The target is the ATP synthase beta chain from Pseudomonadota.

Target sequence: MATGKIVEIIGAVVDVEFPQDSVPQVYDALHVDAKENGTLVLEVQQQLGGGVVRGIAMGSSEGLRRGLSVENTGRPIEVPVGTATLGRIMNVLGHPIDECGEIGEQERYAIHRAAPSYEDQSNTTEMLETGVKVIDLICPFAKGGKIGLFGGAGVGKTVNMMELINNIAIQHSGLSVFAGVGERTREGNDFYFEMQEAGVVNVEKPEESKVAMVYGQMNEPPGNRLRVALTGLTIAEKFRDEGRDVLLFIDNIYRYTCGYGSISCLAVCHQR

Starting minibinder: QHISEKVLEVILELQEEMEEEVEELEEEGDDGEYIIIVLVPVEPIPNGRIVTVKMYLVRIETGEVVREKTTIIRE

All structures and binding effects described here are model predictions, and none is an experimental finding.

The binder's Leu12, in its helix, rests against the target's Arg225 and Leu226. Is it predicted to bind worse after Leu12Met? No, about the same. Met12 keeps both contacts and adds Ala229, while binder Val22 and Ile36 lose touch with target Ala153. Either flexible hydrophobic residue seems to serve. The starting design remains the parent sequence, the best so far, on which each variant is built.

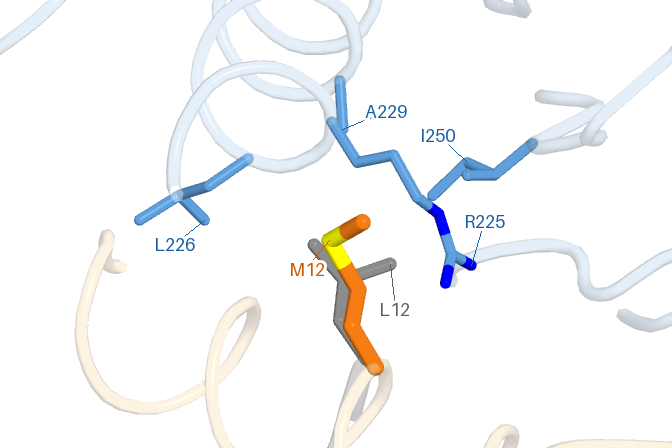
Leu12Met near target Arg225, Leu226 and Ala229, with the old side chain gray, the new one orange and target residues blue. Throughout, dashed lines are the polar contacts of just the one model drawn; the text goes by what most predictions agree on, which may be fewer bonds.

Binder Leu8 lies against target Leu226, Ala229 and Leu230. Ile36, in the binder's first strand, makes a backbone hydrogen bond to target Gly151 and touches Ala153. How does the Leu8Asn, Ile36Phe variant compare with the parent sequence in predicted affinity? It falls short and is dropped. The model cannot place it reliably, so its contacts are unknown. A polar amide on a hydrophobic patch or a bulky ring on the pairing strand could be responsible.

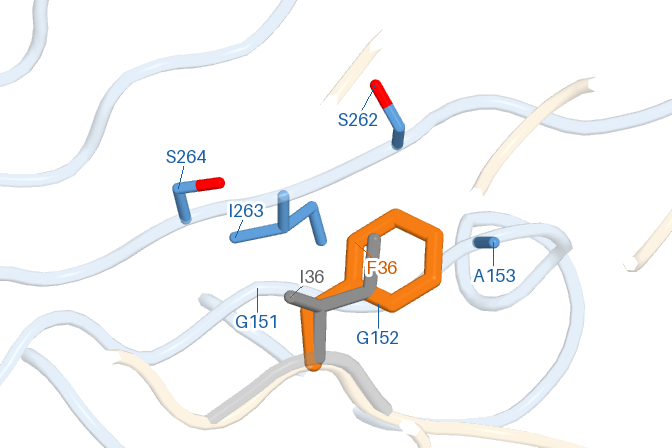
Ile36Phe laid onto the parent's pose, near target Gly151, Gly152 and Ala153.

Arg49, in the binder's third strand, only grazes target Ala115, Pro116 and Gln121. True or false: the Arg49Lys variant and the parent sequence are predicted to bind about equally? True, and the parent stays. Lys49 just brushes Ala115. Exchanging one positive side chain for another probably matters little at the rim.

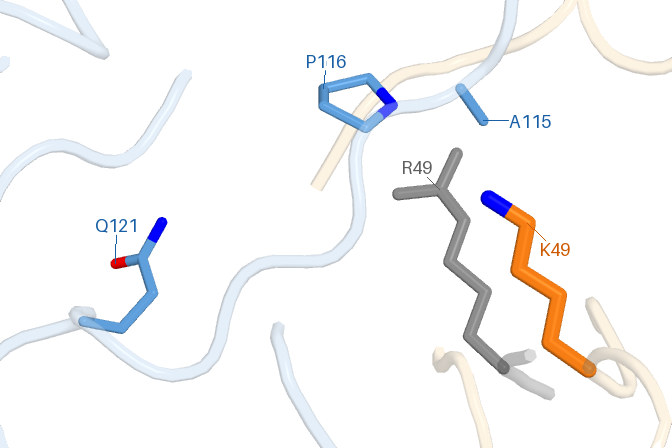
Arg49Lys near target Ala115, Pro116 and Gln121.

Further along the binder's helix, Val22 touches target Ala153, and Glu26 has no lasting partner. Do Val22Leu and Glu26Met together weaken predicted binding? No, it is much the same, and neither is kept. Leu22 still meets Ala153, and Met26 reaches target Gly261. These tiny residues presumably offer larger hydrophobic side chains little surface to bury.

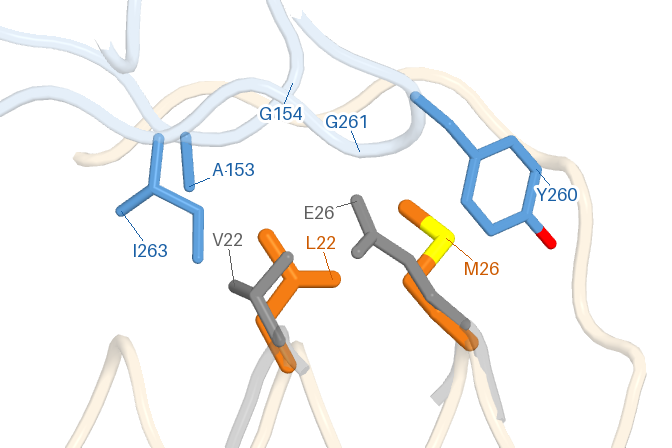
Val22Leu and Glu26Met near target Ala153, Tyr260 and Gly261.

His2, in the binder's opening loop, hydrogen-bonds to target Arg113 and Glu237 and leans on Pro116, while Glu26 remains unpartnered. Where does the His2Leu, Glu26Arg variant stand against the parent sequence in modelled affinity? It matches the parent closely and does not replace it. Leu2 meets target Ile147 and bonds to Glu237 through its backbone, and Arg26 skims Gly154, Val155 and Tyr260. Binder Gln1 picks up target Arg113, Ala114 and Glu237 but releases Arg240, so the loop may simply trade one set of contacts for another.

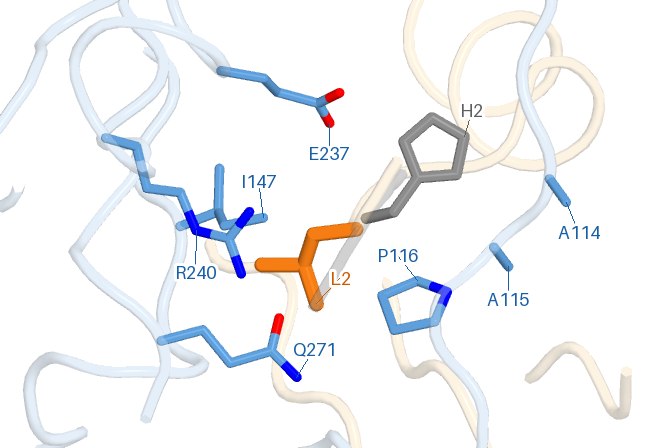
His2Leu near target Pro116, Ile147 and Glu237.

Val42, in the binder's second strand, lightly touches target Gln121. Is it true that the Val42Ile variant and the parent sequence are expected to bind about equally? False; the variant is predicted to bind better and becomes the parent. Ile42 only brushes target Met127, which does not explain the gain. The binder shifts, however, and its Gln15 gains a hydrogen bond to the backbone of target Ile250, so the benefit may be indirect.

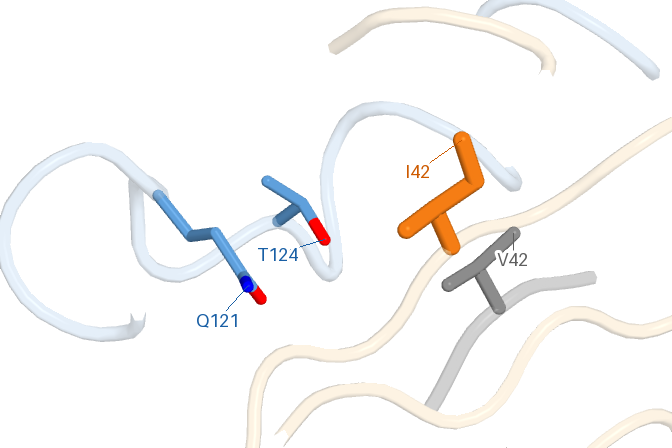
Val42Ile near target Gln121 and Thr124.

In the binder's helix, Glu19 forms salt bridges with target Arg225 and Arg255 but also sits near the negative Asp251. Is predicted binding worse after Glu19Leu? No, it is better, and the mutation is carried forward. Leu19 settles against target Ser262, and binder Glu16 now lies against Arg225. Relief from the nearby like charge plausibly outweighs the lost salt bridges.

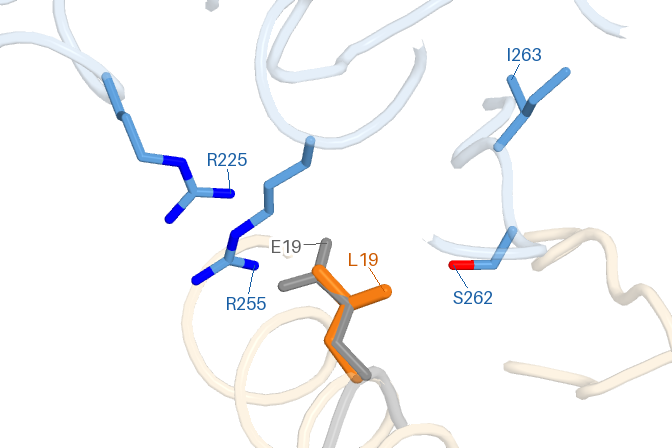
Glu19Leu near target Arg225, Arg255 and Ser262.

Val38, in the binder's first strand, now pairs backbone to backbone with target Cys265 and rests on Leu266. How does the Val38Thr variant compare with the parent sequence in computed affinity? It falls short and is set aside. The binder moves, and Thr38 touches target Ala267 in place of both former partners, while binder Ile36 loses Ser264. Threonine has valine's shape but carries a hydroxyl, and in this sequence the exchange appears to loosen the strand pairing.

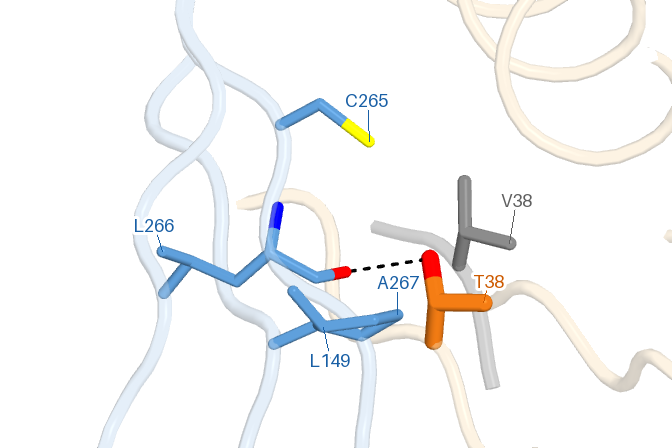
Val38Thr near target Cys265, Leu266 and Ala267.

Binder Glu26 now skims target Tyr260 and Gly261. True or false: Glu26Arg alone leaves predicted binding about equal to that of the parent sequence? True, so Glu26 stays. Arg26 lies against Tyr260, but the pose changes and binder Gln15 stops resting on target Ser264. Reversing the charge has little effect, which suggests that this position is peripheral.

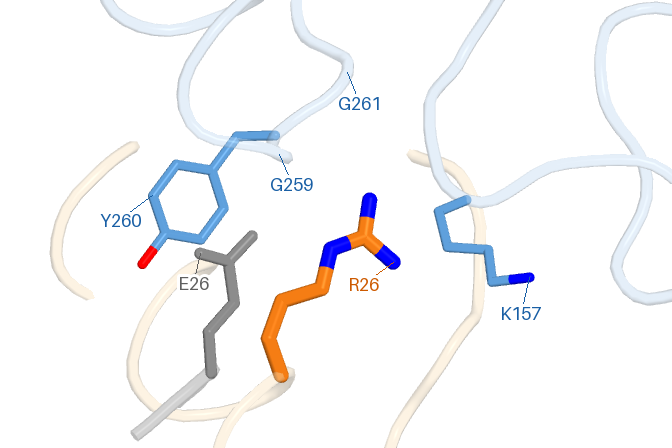
Glu26Arg near target Tyr260 and Gly261.

Glu5, at the start of the binder's helix, hydrogen-bonds to target Tyr27 and His112, forms a salt bridge with Arg227 and touches Leu226 and Leu230. Does Glu5Thr make for a worse binder in the model? No, a better one, which becomes the parent sequence. Thr5 keeps the His112 bond and the Leu230 contact, and both its backbone and its side chain bond to the backbone of target Arg113. The binder shifts, bringing its Ser4 and Arg49 against target Ala114 and Ala115. A short hydroxyl side chain probably lets the helix sit closer to this loop.

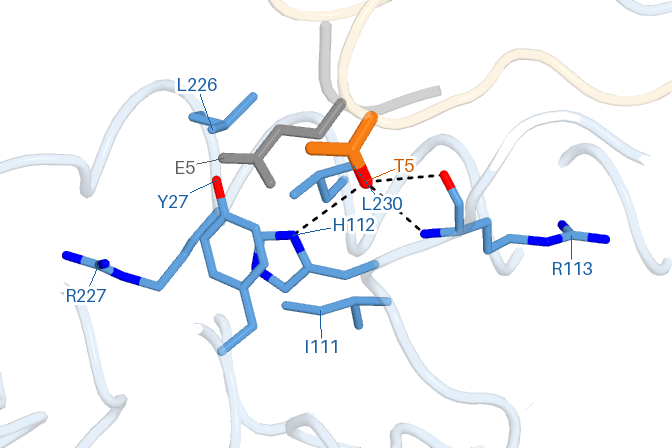
Glu5Thr near target Tyr27, His112, Arg113 and Leu230.

The binder's first residue, Gln1, touches target Gln121 and bonds through its backbone to Arg240. How does the Gln1Gly variant measure up to the parent sequence in predicted affinity? The two are closely matched, and the parent is retained. In an altered pose, Gly1 keeps the Arg240 bond and adds one to target Glu119. The side chain seems dispensable because the backbone does the bonding.

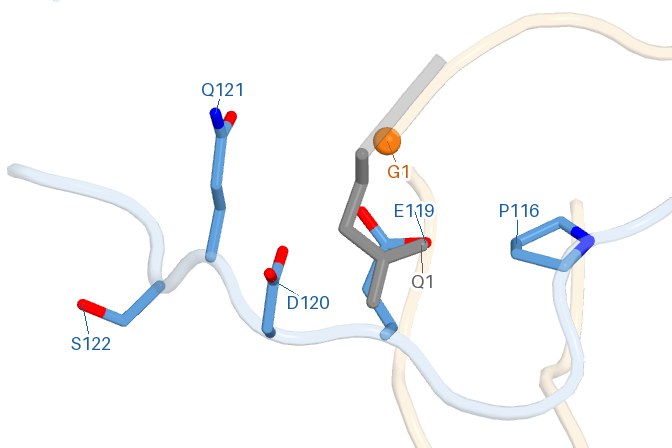
Gln1Gly near target Glu119, Asp120 and Gln121.

Binder Leu19 now rests on target Arg255, while Val38 pairs with Cys265 and touches Leu266. True or false: the Leu19Asn, Val38Thr variant and the parent sequence are predicted to bind about equally? False; the variant comes out better, and both mutations are kept. The pose shifts, and Asn19 hydrogen-bonds to target Ser262, though binder Glu16 loses a salt bridge to Arg225. Thr38 holds on to Cys265 and Leu266 and adds a backbone bond to Ala267. Asn19, like leucine, puts no charge near target Asp251, and it may favor a pose with longer strand pairing. Val38Thr alone fared worse on an earlier parent, so context appears to matter, and neither mutation can take sole credit.

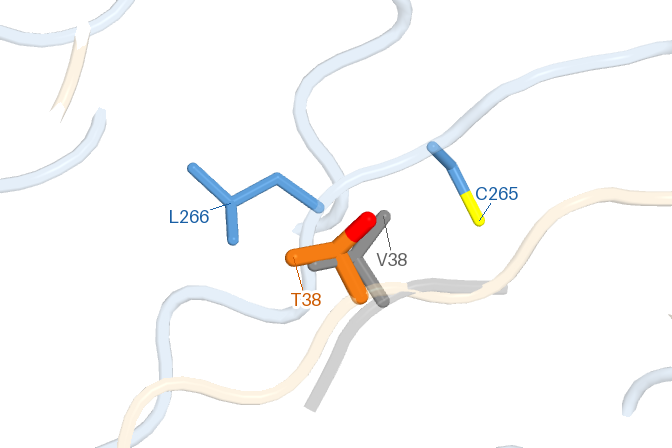
Val38Thr near target Cys265 and Leu266.

Glu33, in the loop before the binder's first strand, lies against target Lys157, Thr158 and Val159. Is binding expected to be worse after Glu33Gln? No, about the same, and the parent sequence stands. Gln33 retains only the Val159 contact, which suggests that neither the charge nor the other contacts contribute much.

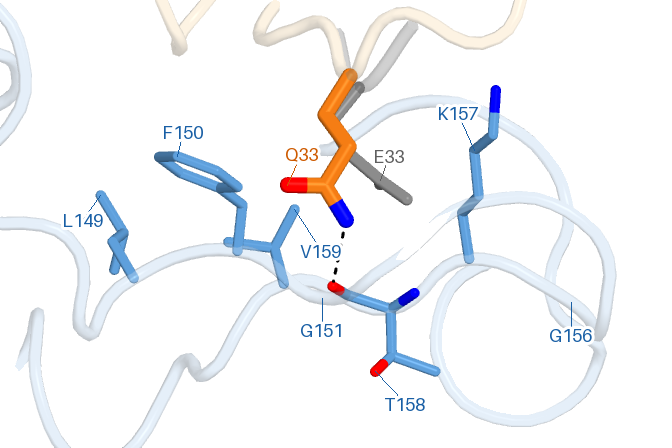
Glu33Gln near target Lys157, Thr158 and Val159.

Binder Gln1 now only brushes the target around Pro116, Gln121 and Arg240, while Leu8 sits among target Leu226, Ala229, Leu230 and Leu233. How does the Gln1Gly, Leu8Met variant compare with the parent sequence in predicted affinity? It outperforms the parent, and both mutations are adopted. Gly1 bonds through its backbone to Arg240. Met8 keeps all of leucine's partners and extends to target Ile250. Gln1Gly alone made little difference earlier, so methionine's longer reach is the likelier cause, although Leu8Met is never tested by itself.

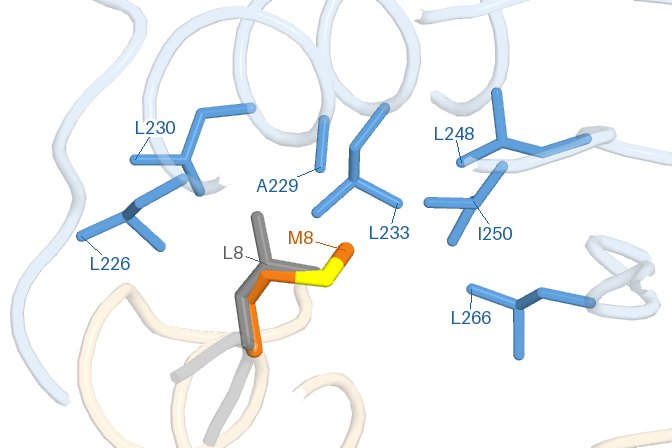
Leu8Met near target Leu226, Ala229, Leu230, Leu233 and Ile250.

This variant is the best overall. It carries Gln1Gly, Glu5Thr, Leu8Met, Glu19Asn, Val38Thr and Val42Ile, has a confidently modelled interface, and is predicted to bind far better than the starting design.

Final minibinder: GHISTKVMEVILELQEEMNEEVEELEEEGDDGEYIIITLVPIEPIPNGRIVTVKMYLVRIETGEVVREKTTIIRE

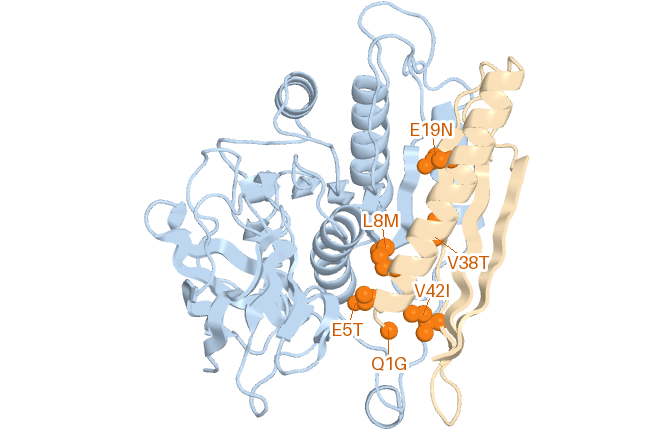
The whole final complex, with the target pale blue, the binder pale orange and side chains that differ from the start as orange spheres.

Against this target, the predictions favor a helix that covers a hydrophobic patch and a strand that pairs with the target's own. On the helix, binder positions 8 and 12 suit flexible hydrophobic side chains facing target Leu226 and Ala229, with Met8 reaching Ile250. Neutral polar residues flank them: Thr5 bonds to target His112 and Arg113, Gln15 to Ile250 and Ser264, and Asn19 to Ser262.

Binder residues 34, 36 and 38 pair through their backbones with target Ile263, Cys265 and Ala267, while hydrophobic Ile35 and Ile37 lie against the surface around target Ile138. Isoleucine is favored over valine at binder position 42, apparently indirectly. Positions 1, 26, 33 and 49 tolerate the substitutions tried.

The predictions argue against glutamate at binder positions 5 and 19, despite its salt bridges, and against combining Asn8 with Phe36. They favor Thr38 only alongside Asn19, in a pose that preserves the strand pairing.